A leucine on a β-strand, within reach of two helices of the starting binder, marked the site on the bacterial pleckstrin homology domain-containing protein from Sporosarcina. The binder was an 80-residue miniprotein. No version of it was made or assayed, and all structures and binding effects were computed.

Target sequence: MNGPKEELISSLAFYKVERSVEWFEQKQQHSVHVIQLFGAKICTPSHTFALSHVHDVSYRPFSNGNGLFYLHTNQGLFTFEVKTDPTHFMTAYRKLRGDFFPL

Starting binder: GELSIPELAAAALRKLRRARRLQRRYGKRPEDVELFRVVSAQFRGRVREALENGDEIAADAALEEARWLYRVFLRRKLAQ

This is the structural model for those sequences.
Amino acid sequence: MNGPKEELISSLAFYKVERSVEWFEQKQQHSVHVIQLFGAKICTPSHTFALSHVHDVSYRPFSNGNGLFYLHTNQGLFTFEVKTDPTHFMTAYRKLRGDFFPL
Amino acid sequence: GELSIPELAAAALRKLRRARRLQRRYGKRPEDVELFRVVSAQFRGRVREALENGDEIAADAALEEARWLYRVFLRRKLAQ
């Protein structure tokens, strides 16, 4: 029953614009989700990537403090709208990558 | 200074062509070829979304995909 538990090392909130048609109108809703960094994997709501399959991360800030966070994976690029600076997540990722996957 | 969506898409296409030239010359391993194939397919979808729907996030993603591929294969060239 009790196997090893993976320790959550960092998380990064991201936001999705949801669109629906209700009562003869289009509505936009924003939902909050997280990207989770563990010792050997990165989890998103839609995917789980072994850390070795995440080749890089990058970030494009906008002038208003929001921005786009990117995961570069063997399955392509995944894009996440963020409202906070993801440096804490990226630093944690790069520390793990240096410990497991030297440059 | 901010680029329009068509300008972002055009910049992304130019960068992808440069990345393709580097990939063909310096990224010939099967994993390099597969990486280019996967990302370029996603790139085409993002350019379509950007132009058809006015989706600036898709345009930014396409440009980032192309720039990243360029850097990957530039690193292959510099390692020779």

That leucine, target Leu77, met binder Gln42 and Arg46 from helix 2 and Glu64 and Glu65 from helix 3. Each mutant was built on and compared with the baseline, the best design up to that point. Residues below belong to the binder unless assigned to the target.

## Mutant 1

In p.Ile57Leu + p.Ala61Leu + p.Glu64Pro, all changes lay in helix 3. Ile57 had touched target Glu81, Ala61 had grazed target Tyr70, Leu77 and Thr79, and Glu64 had hydrogen-bonded to target Ser58 and His72. The model suggested lower affinity than before. No reliable complex emerged; proline may have distorted the helix, although its effect was not isolated.

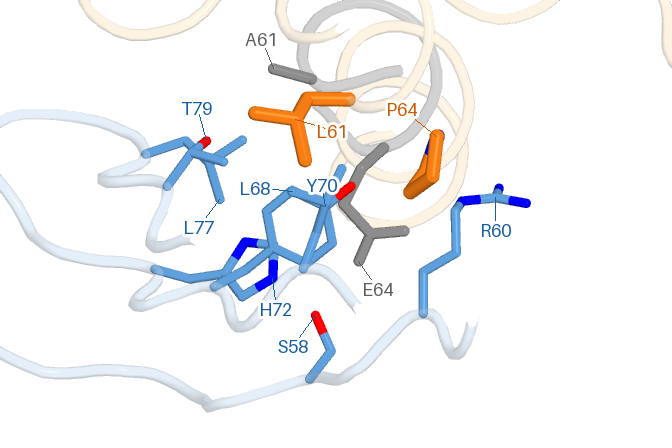
p.Glu64Pro and p.Ala61Leu overlaid on the earlier pose (old side chains gray, new orange), near target Ser58, Tyr70, His72 and Leu77 (blue). Here and below, any dashes link polar atoms that lie close in one sampled model; some don't hold up in repeat predictions, and the text doesn't count them.

## Mutant 2

The change p.Glu64Tyr replaced the same glutamate, which also rested against target Tyr70 and Leu77. Predicted binding went down. The binder could not be placed with confidence, perhaps because a bulky ring could not reproduce the carboxylate's hydrogen bonds.

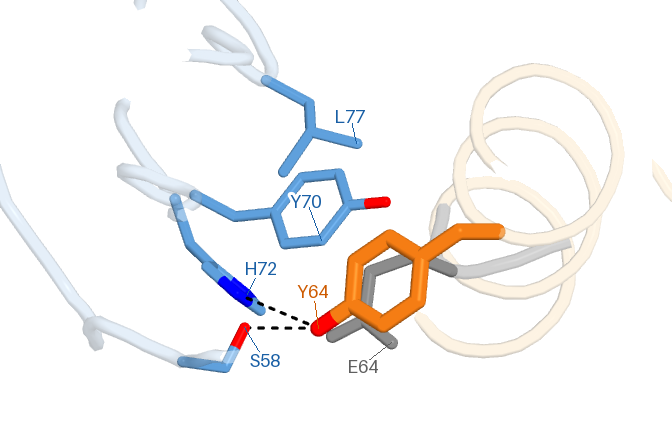
p.Glu64Tyr with target Ser58, Tyr70, His72 and Leu77.

## Mutant 3

With p.Ala61Ile, a branched side chain replaced the methyl group that skimmed target Tyr70, Leu77 and Thr79. Relative to the baseline, modelled binding was impaired. No dependable arrangement was found, suggesting little room between helix and sheet here.

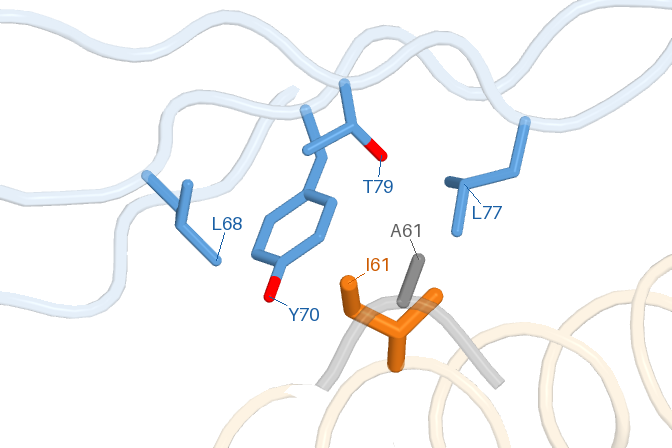
p.Ala61Ile with target Leu68, Tyr70, Leu77 and Thr79.

## Mutant 4

The change p.Trp68Phe shrank the helix 3 ring lying against target His55, Asp56 and His72. The model suggested higher affinity, and this became the baseline. Phe68 kept those neighbours, while Arg71 gained a salt bridge to target Asp56. The smaller ring may have let the arginine approach.

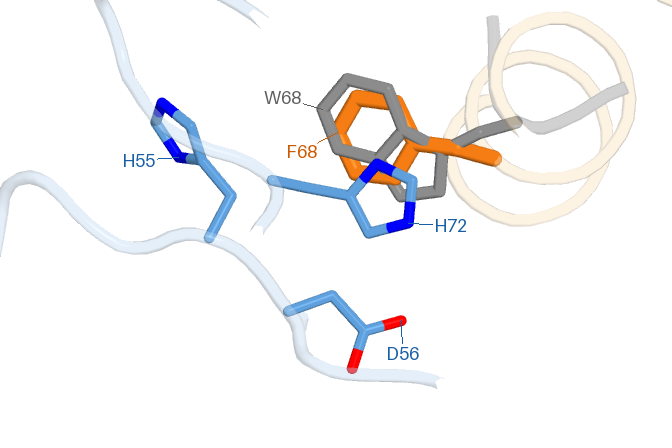
p.Trp68Phe with target His55, Asp56 and His72.

## Mutant 5

Before p.Val38Ala + p.Phe68Trp, Val38 in helix 2 brushed target Asn74, and Phe68 met target His55, Asp56 and His72. The prediction was a drop in binding. Ala38 had no stable contact. Trp68 hydrogen-bonded to target Asp56, but the Arg71 salt bridge disappeared, as did the bond from Arg46 to the target Leu77 backbone. These losses may have outweighed the new bond.

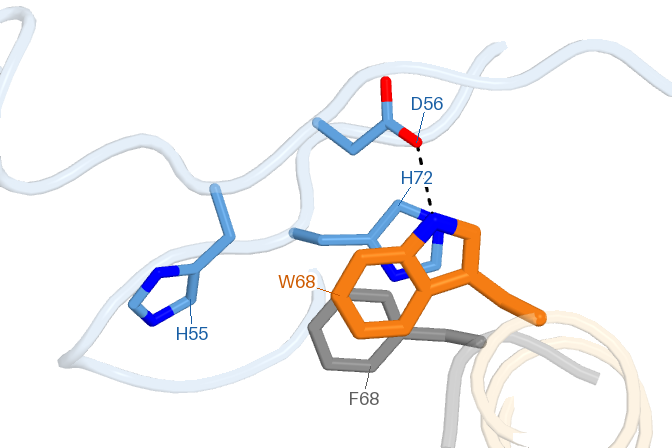
p.Phe68Trp with target His55, Asp56 and His72.

## Mutant 6

The combination p.Gln42Phe + p.Phe68Ile + p.Arg75Leu replaced a glutamine bonded to the target Leu77 backbone, the ring beside target His55 and His72, and an arginine without a lasting partner. Carrying it, the binder was greatly impaired in predicted binding. Its placement was uncertain; losing the hydrogen bond or the flat ring could each have contributed.

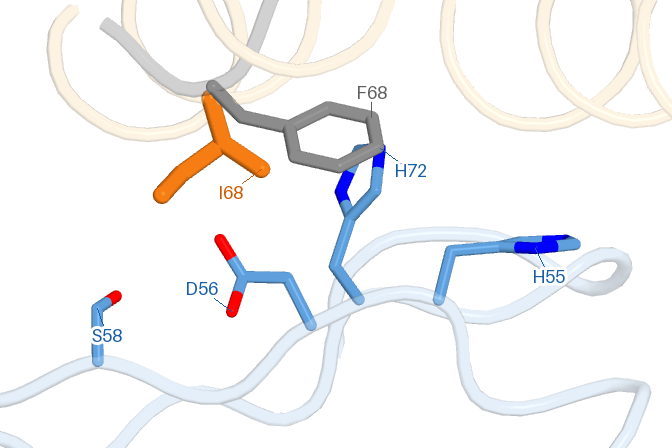
p.Phe68Ile with target His55, Asp56, Ser58 and His72.

## Mutant 7

The change p.Val39His altered a helix 2 residue that had made no consistent target contact. Modelled affinity was higher than before, and the change was carried forward. His39 hydrogen-bonded to the target Thr73 backbone and lay against target Gly76 and Leu77, while Gln42 and Arg46 gained packing nearby. The longer, polar side chain probably reached backbone that valine could not.

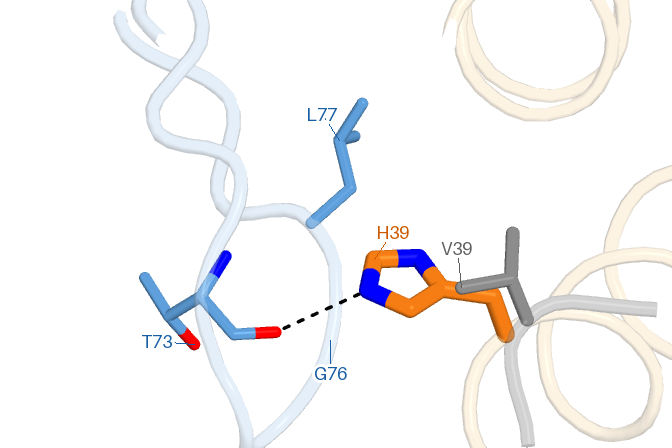
p.Val39His with target Thr73, Gly76 and Leu77.

## Mutant 8

In p.Gln42Tyr + p.Phe68His + p.Val72Tyr, the outgoing glutamine had engaged target Gly76 and Leu77, the phenylalanine target His55, Asp56 and His72, and the valine target Leu103. Predicted binding fell sharply. No trustworthy complex was obtained. The tyrosines may have crowded the interface, but individual effects could not be separated.

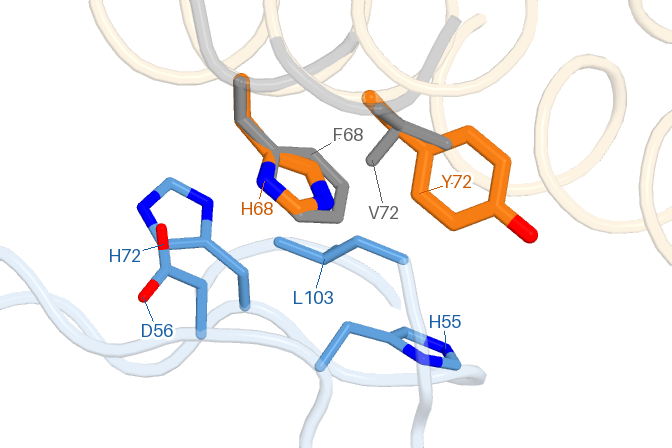
p.Phe68His and p.Val72Tyr with target His55, Asp56, His72 and Leu103.

## Mutant 9

The pair p.Arg46Phe + p.Asp60His replaced an arginine bonded to the target Leu77 backbone and an aspartate salt-bridged to target Arg60. The binder was improved in computed binding and became the baseline. Phe46 rested on target Leu77, His60 hydrogen-bonded to target Arg60, and Leu35 reached target His55, although Glu64 lost its bond to target His72. Covering the leucine with a nonpolar ring may have helped, but neither change was examined alone.

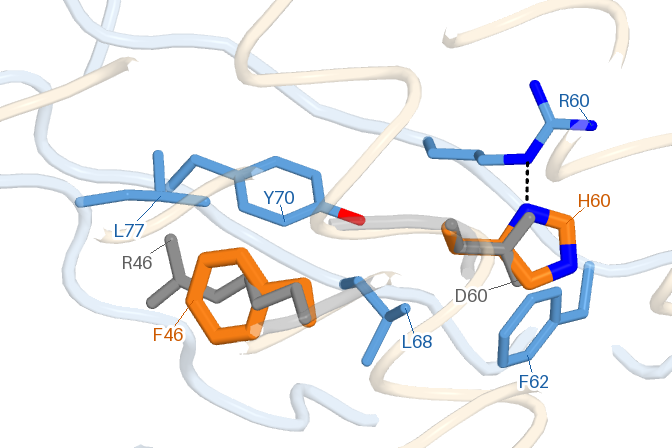
p.Asp60His and p.Arg46Phe with target Arg60, Phe62 and Leu77.

## Mutant 10

Before p.Leu35Asn + p.Glu65Tyr, Leu35 touched target His55 and Glu65 touched target Leu77. The model suggested reduced affinity. Asn35 met target Leu103 and Tyr65 stayed on target Leu77, but Val38 and His39 lost their hold on target Thr73, Gln75 and Gly76. Loosening helix 2 apparently outweighed contacts gained along helix 3.

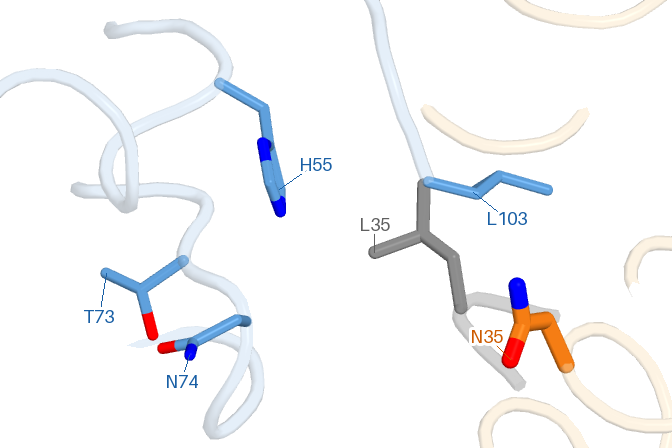
p.Leu35Asn with target His55, Thr73, Asn74 and Leu103.

## Mutant 11

The set p.His60Phe + p.Phe68Trp + p.Arg71His replaced the histidine bonded to target Arg60, the ring beside target His55 and His72, and the arginine paired with target Asp56. Predicted binding went up, and all three changes were kept. Phe60 spread across target Arg60, Phe62 and Leu68, Trp68 hydrogen-bonded to target Asp56, and His71 had no stable partner. Glu64 regained its bond to target His72. Broader nonpolar contact plausibly helped, and tryptophan may have suited position 68 once there was no salt bridge to disturb.

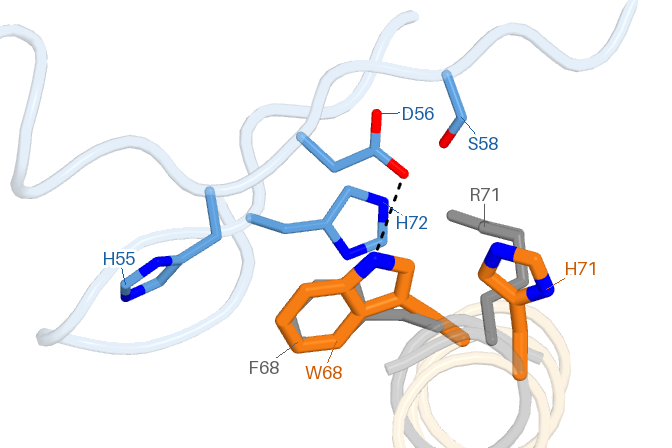
p.Phe68Trp and p.Arg71His with target His55, Asp56, Ser58 and His72.

## Mutant 12

The change p.Glu65Trp enlarged a side chain adjoining target Leu77. Compared with the baseline, the binder was severely impaired in modelled binding. Trp65 touched target His72, Gly76 and Leu77, but Val38 and His39 lost the same contacts as in the Tyr65 mutant. A large ring here probably displaced helix 2 from the target loop.

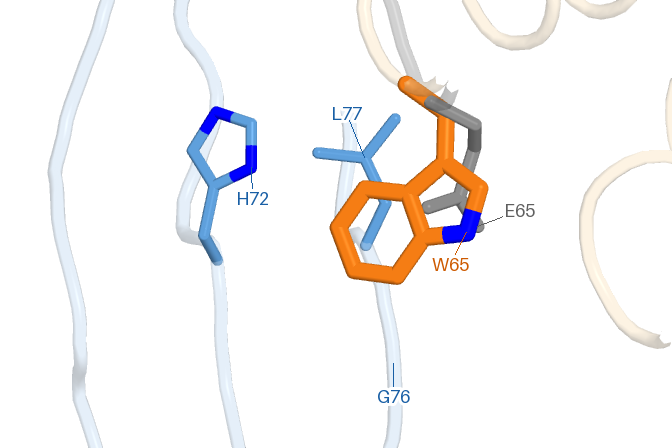
p.Glu65Trp with target His72, Gly76 and Leu77.

## Mutant 13

The change p.Gln42Asp shortened a residue that lay along target Gly76 and Leu77 and bonded to the latter's backbone. The model left affinity about where it was, and Gln42 was retained. Asp42 preserved the hydrogen bond and the glycine contact, suggesting that these mattered more than side-chain length.

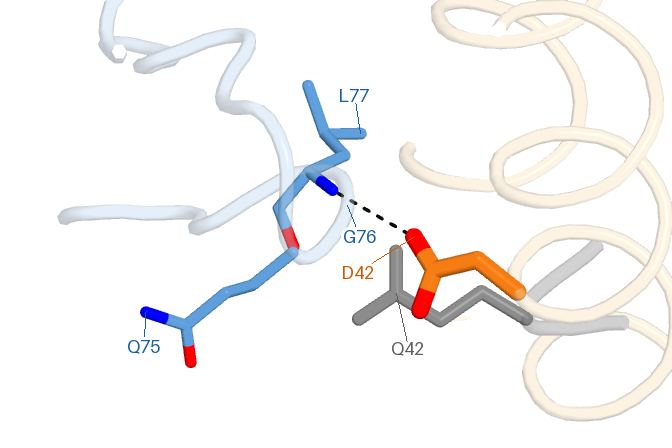
p.Gln42Asp with target Gln75, Gly76 and Leu77.

## Mutant 14

With p.Glu64Ile, a hydrocarbon replaced the carboxylate bonded to target Ser58 and His72. The prediction was a steep fall in binding. Ile64 still touched target Tyr70 and Leu77 but made neither hydrogen bond, implying that nonpolar contact alone was insufficient here.

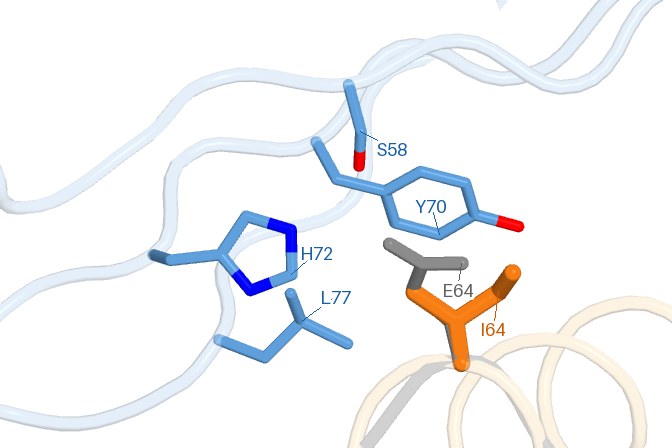
p.Glu64Ile with target Ser58, Tyr70, His72 and Leu77.

## Mutant 15

Before p.Ile57Arg + p.Glu65Arg + p.Arg75Gly, Ile57 met target Leu68 and Glu81, Glu65 met target Leu77, and Arg75 grazed target Leu103. The resulting binder was heavily impaired in predicted binding. No convincing complex was available to explain this; long cationic side chains beside leucines, or a helix-weakening glycine, were possible causes.

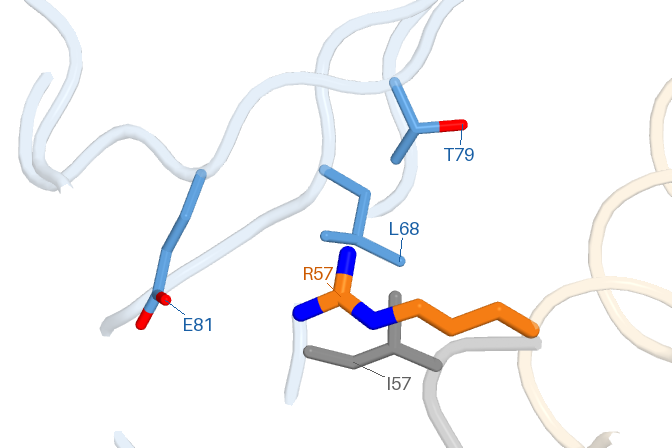
p.Ile57Arg with target Leu68, Thr79 and Glu81.

## Mutant 16

The combination p.Phe60Ala + p.Glu64Val + p.Arg75Phe replaced the ring on target Arg60, Phe62 and Leu68, the glutamate bonded to target Ser58 and His72, and the arginine near target Leu103. The model suggested lower affinity. Ala60 scarcely reached the target, Val64 kept only packing against target Tyr70 and Leu77, and Phe75 met target Pro102. Losses at positions 60 and 64 were the likely cause, though the contacts did not establish why the decline was milder than with p.Glu64Ile.

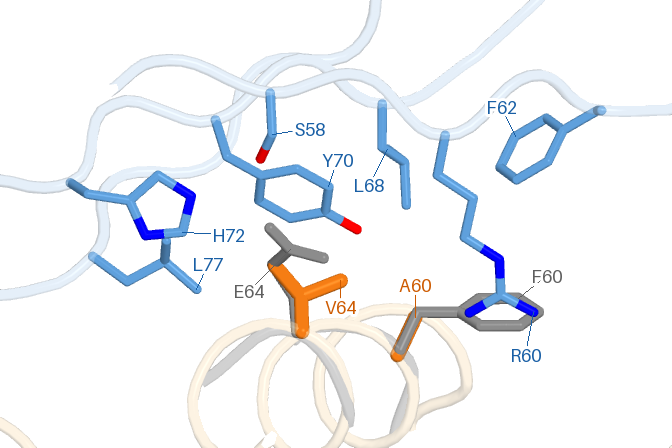
p.Glu64Val and p.Phe60Ala with target Ser58, Arg60, Phe62, Tyr70 and His72.

## Overall best design and target preferences

Mutant 11 ranked highest and was predicted to bind far better than the start, with a confidently modelled interface. Its net changes were p.Val39His + p.Arg46Phe + p.Asp60Phe + p.Arg71His.

Final binder: GELSIPELAAAALRKLRRARRLQRRYGKRPEDVELFRVHSAQFRGFVREALENGDEIAAFAALEEARWLYHVFLRRKLAQ

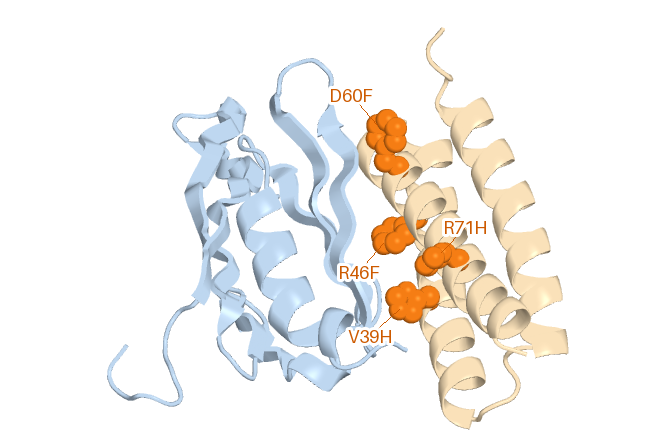
The final complex, with the target pale blue, the binder pale orange and side chains differing from the start as orange spheres.

On helix 2, the predictions favored polar side chains that bonded to target backbone: histidine at 39 for target Thr73, and glutamine or aspartate at 42 for target Leu77. On helix 3, they favored glutamate at 64, within bonding reach of target Ser58 and His72, and an aromatic ring at 68, with target Asp56 engaged either by Trp68 or by Arg71 alongside Phe68. Phenylalanines at 46, over target Leu77, and at 60, over target Arg60, Phe62 and Leu68, were supported only in combination with other changes. The predictions disfavored replacing Glu64, enlarging Ala61, and placing a large ring at 65, where added bulk appeared to cost helix 2 its grip on the target loop.